Designing a minibinder for Legionella glutathione gamma-glutamylcysteinyltransferase

The binder covers a patch of Legionella glutathione gamma-glutamylcysteinyltransferase where helices, a strand and nearby loops present aromatic side chains among charged and polar ones.

Target sequence: MDSIFKKMIQQYKEGFRQEHEATCGPASIILAALGLGLDKKQESEWISTRFSEFMPVHQFLDRGMALHELHFISELIYENRLDITVQRAYAEHYSLFLNDVKKSFKEHHSVIIVNYRQDDLLSSVAPCPHGNPHYSPIVGWNSKEDKVLLCDVDSSIEDVYWVNIKTLFQSMSQYNPVFNLPRGWLVLKKRIKPELTTDE

Starting binder, 73 residues: SDLARRYFRSLLRIILSFLRNSRGSDNPDEFREFREFILRVINQKKFSEEFKRIIERFLDSPDEEGIADRLRR

Predicted structure:
């Protein structure tokens, strides 16, 4: 059980990071899926030209991927083996977020990926445009201290770090007046299959 | 084509997930944003009018069991 997050942390400490400045979404999915016991994918699959007729994949290396774009492409890449739920971080959803985090560590079959402003967590130094919107998976929870542990997939980050869960949620809930929506989080699960009587 | 059918099924799964897990009825802006995303994808020329009609039906009259039944085929 702790094997999900132990595997993710091991891969991360061995050097797993996003390969491009704007690929934090795919990198977070790849790492979480590895923890869930799915096969390793390459980030290049999220920008594959096979999707270009349906999605603006030529933009993904530049602007990254929105929540629903990441959801859609990831479902396609993992071919029904990955179950993704998207949640928006409205202020009234804090208890829902806490519950999803709690379930992730109590029930041992889901991983939370947060979509947040990286600069809100790490530093008060000048804002970094490419680090402003970000994705990373949660790999630890300290309920006594109200903290979560992030495998921050940014290539400049040396190790996992703890953040206050309320501070993280506030970062996720920053309202974008242009789109009238906050960011949010993804709940990733390995899809449960019915009992099969034949080998595939 | 097999690719278009795979993408169509993925869109059905995403709609089902949204209906089961979202409180879209509590926030019309979220439902509108989701609907616009789904329609943008399905309105590509590669999808048949049948696929488009089915997606539009489920977005206009959400039917979780109907989507689930279709995915089981």
């Amino acid at each position: 059980m702790d094997s999900i997050f132990k595997k993710m942390i091991q891969q991360y400490k061995e050097g797993f990071r996003q390969e491009h400045e704007a690929t934090c979404g795919p990198a977070s999915i790849i790492l979480a899926a590895l923890g869930l016991g799915l096969d390793k994918k390459q980030e290049s699959e999220w920008i594959s030209t096979r999707f270009s007729e349906f999605m603006p994949v030529h933009q993904f290396l530049d602007r990254g991927m929105a929540l629903h774009e990441l959801h859609f492409i990831s479902e396609l890449i993992y071919e029904n083996r990955l179950d993704i739920t998207v949640q928006r971080a409205y202020a009234e959803h804090y208890s829902l977020f806490l519950n999803d985090v709690k379930k992730s560590f109590k029930e041992h079959h889901s991983v939370i990926i947060v979509n947040y402003r990286q600069d809100d967590l790490l530093s008060s130094v000048a804002p970094c445009p490419h680090g402003n919107p970000h994705y990373s998976p949660i790999v630890g929870w300290n309920s006594k201290e109200d903290k979560v542990l992030l495998c921050d997939v940014d290539s400049s980050i040396e190790d996992v770090y703890w953040v206050n869960i309320k501070t993280l949620f506030q970062s996720m809930s920053q309202y974008n007046p242009v789109f009238n929506l906050p960011r949010g989080w993804l709940v990733l699960k390995k899809r449960i299959k019915p009992e099969l009587t034949t080998d595939e | 084509s097999d690719l278009a059918r795979r993408y169509f099924r993925s869109l059905l799964r995403i709609i089902l997930s949204f209906l089961r897990n979202s409180r879209g009825s509590d926030n019309p802006d979220e439902f509108r944003e989701f609907r616009e995303f789904i329609l943008r994808v399905i309105n590509q020329k590669k999808f048949s009018e049948e696929f488009k009609r089915i997606i539009e039906r489920f977005l206009d009259s959400p039917d979780e069991e109907g989507i689930a039944d279709r995915l089981r085929r």

The binder faces this patch with its first two helices and adjoining loops. Each step makes substitutions in the best design so far and is judged against it. Every structure and binding outcome here is computed rather than measured.

1. Q: Consider Asn21Thr with Val41Glu. Does the pair raise, lower or preserve predicted binding?
A: It lowers it, so the starting design stays. In the first helix, Thr21 touches target Thr85 just as asparagine does. In the second, Val41 rests against target Phe72, whereas glutamate only grazes target Phe54, Met55 and Phe72. A charge among these nonpolar side chains is a plausible cost, though the substitutions are not separated.

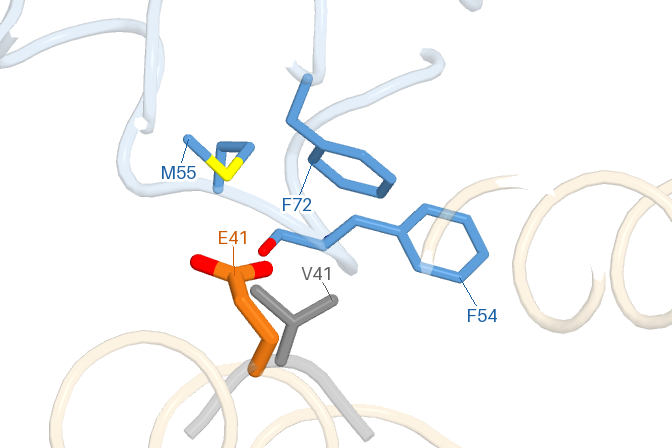
Val41Glu near target Phe54, Met55 and Phe72, with the old side chain gray, the new one orange and target residues blue. Dashes in these pictures mark polar contacts in a single prediction; the text goes by what most predictions agree on, which may be fewer bonds.

2. Q: Does the Gln44Met variant represent an improvement in predicted binding?
A: Yes, and it is carried forward. In the loop after the second helix, glutamine touches target Phe54; methionine keeps that contact and also reaches target Glu53. A flexible, nonpolar side chain probably suits the aromatic ring better than an amide. Binder Tyr7 also gains target Phe72, although binder Asn27 and Asp29 lose hydrogen bonds.

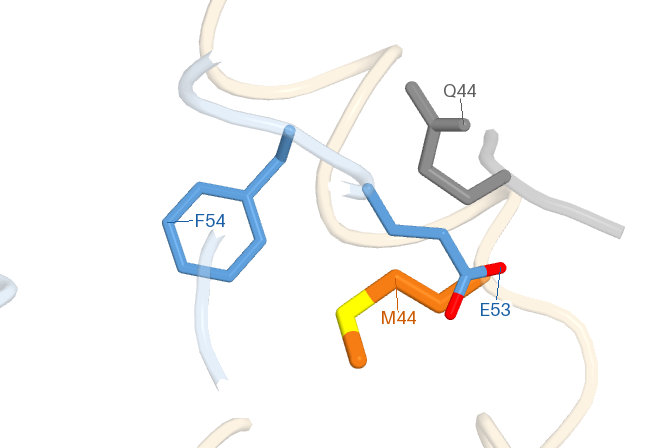
Gln44Met beside target Glu53 and Phe54.

3. Q: How do Tyr7Lys, Phe34Trp and Phe37Glu together change predicted binding?
A: They erode it severely and are dropped. Before the change, binder Tyr7 meets target Phe54, Phe72 and Leu76, binder Phe34 meets target His68, and binder Phe37 spans target Phe54, His68, Glu69 and Phe72. The variant cannot be placed reliably, so its contacts are unknown. Trading rings for charges probably disrupts the nonpolar center, but the bulkier tryptophan may contribute.

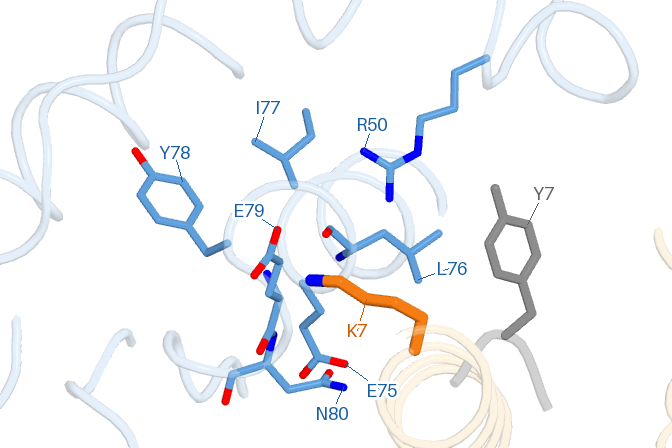
Tyr7Lys, with the variant laid onto the earlier design's pose, near target Arg50, Glu75, Leu76 and Glu79.

4. Q: Take Val41Leu. Does predicted binding rise, fall or hold?
A: It falls, and valine stays. Both side chains touch target Phe54 and Phe72, but with leucine the binder shifts. Its Tyr7 leaves target Phe72 and its Phe18 leaves target Leu181, while hydrogen bonds return at its Asn27 and Asp29. The site seems to have little room for a longer side chain, even a nonpolar one.

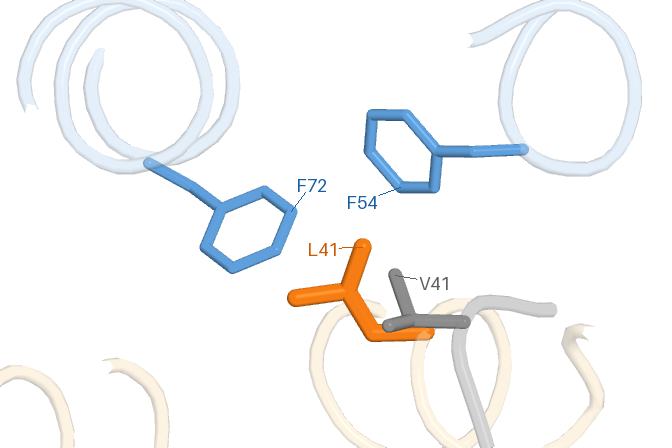
Val41Leu with target Phe54 and Phe72.

5. Q: Is Arg13Trp with Asp29Tyr predicted to be an improvement?
A: No, it is a large regression, and neither is kept. In the first helix, Arg13 forms a salt bridge with target Glu75, despite lying near the positive target Arg191. Tryptophan gives up the bridge and leans on target Arg191 and Leu196. In the second helix, Tyr29 keeps aspartate's contact with target Asn180 and adds Leu181. The binder shifts, perhaps to accommodate the added bulk.

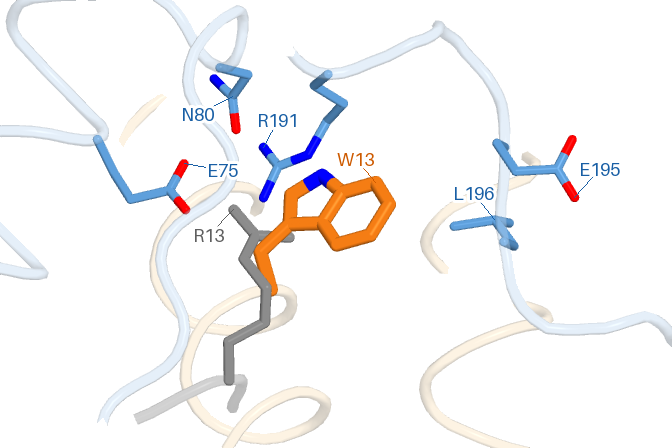
Arg13Trp among target Glu75, Arg191 and Leu196.

6. Q: What do Ile14Tyr, Asn21Ser and Glu30Asp do to predicted binding?
A: They erode it sharply and are discarded. Binder position 14 moves from target His71 and Phe72 to His68 and His71. Asn21 hydrogen-bonds to target Gln87 and the backbone of Val86 and Arg88, whereas serine makes no lasting contact. Asp30 keeps target Leu181 but loses Asn180. The shorter polar side chains may simply fall short, though no substitution can be singled out.

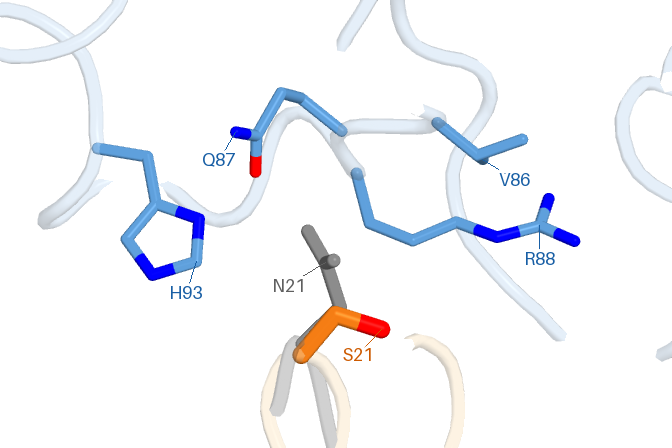
Asn21Ser beside target Val86, Gln87 and Arg88.

7. Q: Consider Ser10Ala with Ile14Tyr. Is predicted binding raised, lowered or preserved?
A: It is raised, and both are carried forward. In the first helix, Ala10 touches target Phe72 as serine does, but is less polar and favors helical structure. Tyr14 now keeps isoleucine's contacts with target His71 and Phe72 and adds His68. Either could supply the gain, and the loss in step 6 evidently does not rule out tyrosine.

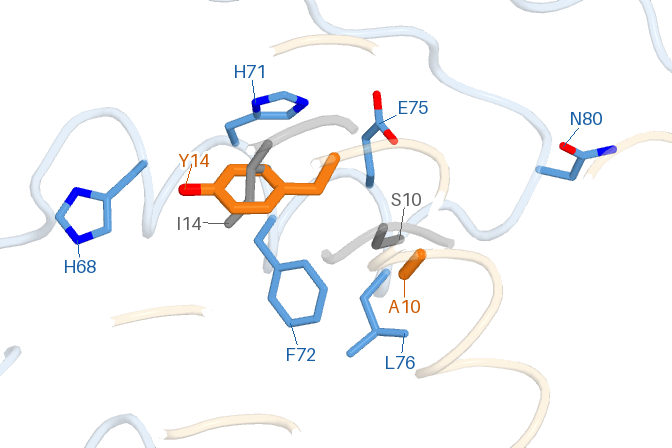
Ile14Tyr and Ser10Ala near target His68, His71 and Phe72.

8. Q: Does the variant with Tyr14Phe, Glu33His and Ile38Val improve predicted binding?
A: Yes, and all three are kept. Phe14 holds the same target contacts without a hydroxyl to bury. In the second helix, Glu33 gives up a hydrogen bond to target His68 and a salt bridge with Arg88; histidine instead lies against target Phe179 and Leu181 and hydrogen-bonds to the Phe179 backbone. Binder position 38 has no persistent target contact either way. Binder Phe18 and Phe34 gain target His68, so closer nonpolar packing may explain the joint benefit.

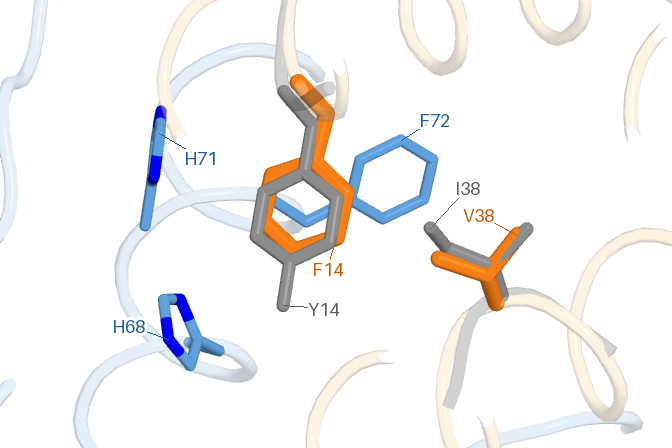
Tyr14Phe and Ile38Val, shown with target His68, His71 and Phe72.

9. Q: How does predicted binding respond to Arg40Glu with Lys45Val?
A: It weakens, so both are dropped. Arg40, in the second helix, forms a salt bridge with target Glu69 and hydrogen-bonds to the backbone of target Phe54. Glutamate loses both, and its charge could be repelled by Glu69. In the following loop, Val45 touches target Phe54, but the hydrogen bond from the Lys45 backbone to target Glu53 disappears.

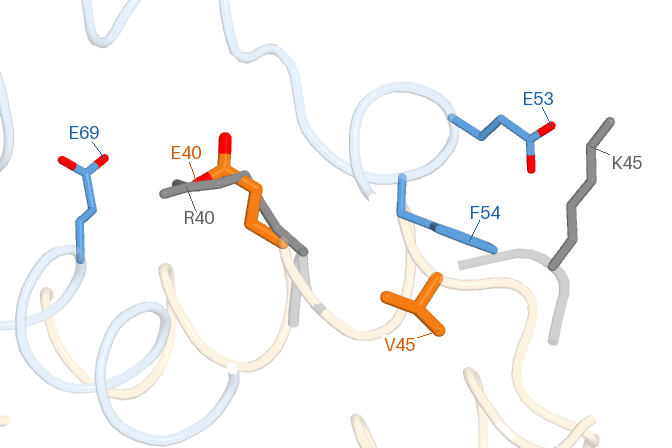
Arg40Glu and Lys45Val near target Glu53, Phe54 and Glu69.

10. Q: Take Phe14Tyr, Asn21Thr and Glu30Asp. Do they raise, lower or preserve predicted binding?
A: They lower it greatly, and none is kept. Tyr14 touches the same target residues as phenylalanine. Thr21 loses asparagine's hydrogen bond to target Gln87 and only skims the strand. Asp30 keeps the hydrogen bond to target Tyr90 and gains a salt bridge with Arg88, while binder Phe34 leaves target His68. These mixed changes do not readily explain so large a fall.

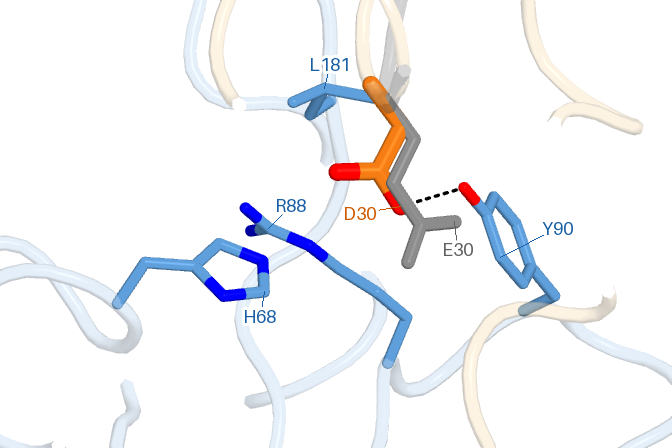
Glu30Asp among target His68, Arg88, Tyr90 and Leu181.

11. Q: Does Tyr7Ile with Ser17His represent a predicted improvement?
A: No, a regression, and both are discarded. Tyr7 spans target Phe54, Phe72 and Leu76, while isoleucine reaches only Leu76. Further along the first helix, Ser17 hardly meets the target, whereas histidine contacts target His71 and hydrogen-bonds to the backbone of target Ile84. Those gains apparently fail to make up for the ring's lost reach.

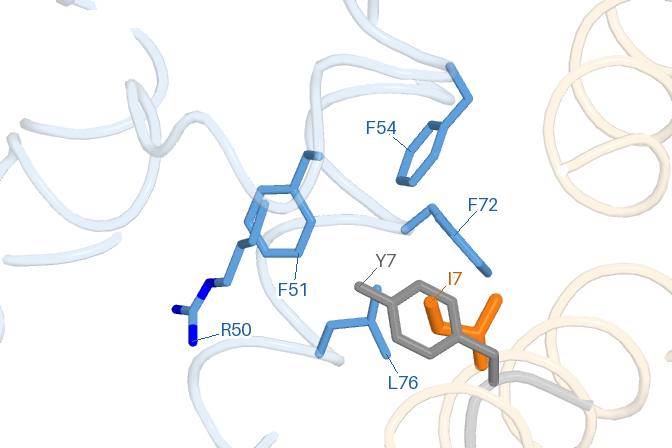
Tyr7Ile with target Phe54, Phe72 and Leu76.

12. Q: How does Asn21Thr alone change predicted binding?
A: It leaves it about as it is, and asparagine stays. Threonine keeps contact with target Thr85 and trades the hydrogen bond to target Gln87 for one to the Val86 backbone. One polar link seems to stand in for another, suggesting that threonine alone does not account for the losses in steps 1 and 10.

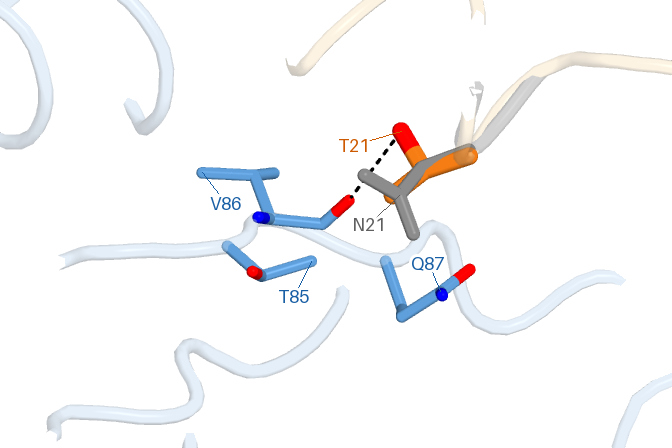
Asn21Thr beside target Thr85, Val86 and Gln87.

13. Q: Consider Lys45Val alone. Does predicted binding rise, fall or hold?
A: It falls steeply, so lysine stays. The backbone hydrogen bond to target Glu53 vanishes, valine finds no stable partner, and binder Phe34 leaves target His68. Since the lost bond comes from the backbone, branched valine may be altering the loop's shape. The contacts do not explain why this fares worse than the pair in step 9.

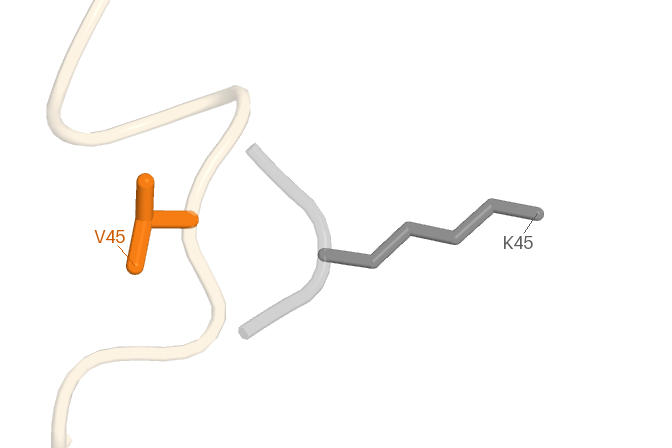
Lys45Val, with the old binder laid onto the new pose and no target residue close enough to draw.

14. Q: Is Asp26Gly with Glu30Asp an improvement in predicted binding?
A: No, it is neither better nor worse, and the best design so far stands. Binder position 26, in the loop between the helices, stays clear of the target either way. Position 30 trades target Tyr90 and Leu181 for a hydrogen bond to His68 and a salt bridge with Arg88, apparently an even exchange in this setting.

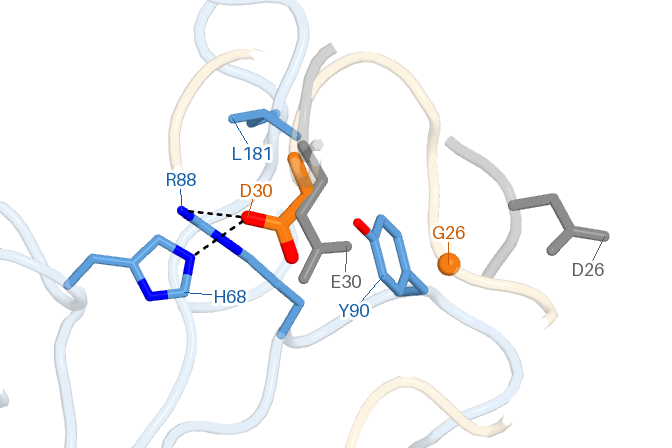
Glu30Asp and Asp26Gly, shown with target His68, Arg88, Tyr90 and Leu181.

15. Q: What does Glu30Asp with Arg40Glu do to predicted binding?
A: It erodes it badly, and both are dropped. Asp30 again pairs with target Arg88 and loses Tyr90. Glu40 forfeits arginine's links to target Glu69 and Phe54, merely brushing Pro56. Binder Phe37 and Val41 also leave target Phe54, and binder Ala10 leaves target Phe72. With steps 9 and 14, this casts suspicion on the charge reversal, though it is never tested alone.

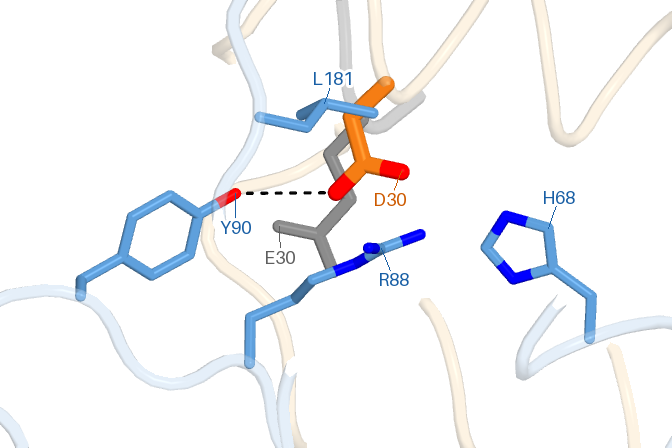
Glu30Asp near target His68, Arg88, Tyr90 and Leu181.

The best design overall comes from step 8 and carries Ser10Ala, Ile14Phe, Glu33His, Ile38Val and Gln44Met. Its interface is modeled with confidence, and it is predicted to bind far better than the start.

Final binder: SDLARRYFRALLRFILSFLRNSRGSDNPDEFRHFREFVLRVINMKKFSEEFKRIIERFLDSPDEEGIADRLRR

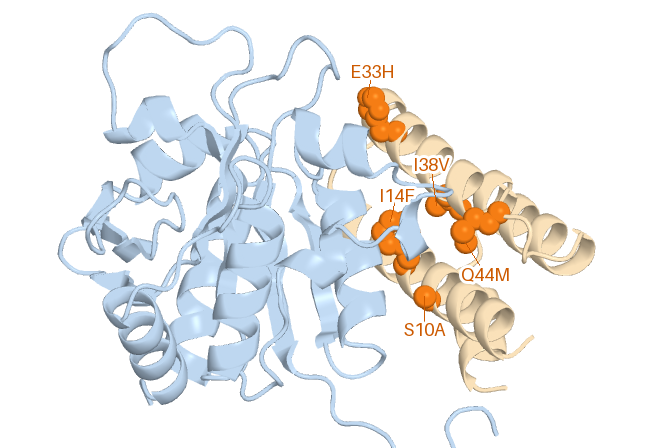
The final complex, with the target pale blue, the binder pale orange and side chains that differ from the start as orange spheres.

What does this target want? The predictions favor a nonpolar center over target Phe54, Phe72 and Leu76 and the neighboring histidines. The binder supplies rings at positions 7, 14, 18, 34 and 37, leucine at 11, small side chains at 10 and 41, and methionine at 44. Of these, single substitutions support only Met44 and Val41.

Around the rim, the predictions favor binder Arg40 facing target Glu69, Lys45 in the loop beside target Glu53, and His33 against target Phe179 and Leu181. Binder position 21 accepts asparagine or threonine, and position 30 an acid, though aspartate is tolerated only alongside Gly26 among the variants tried.

The predictions argue against leucine at binder position 41 and valine at 45. Less directly, they discourage charges in the nonpolar center, losing the ring at 7, reversing the charge at 40, and adding large rings at 13 and 29 together.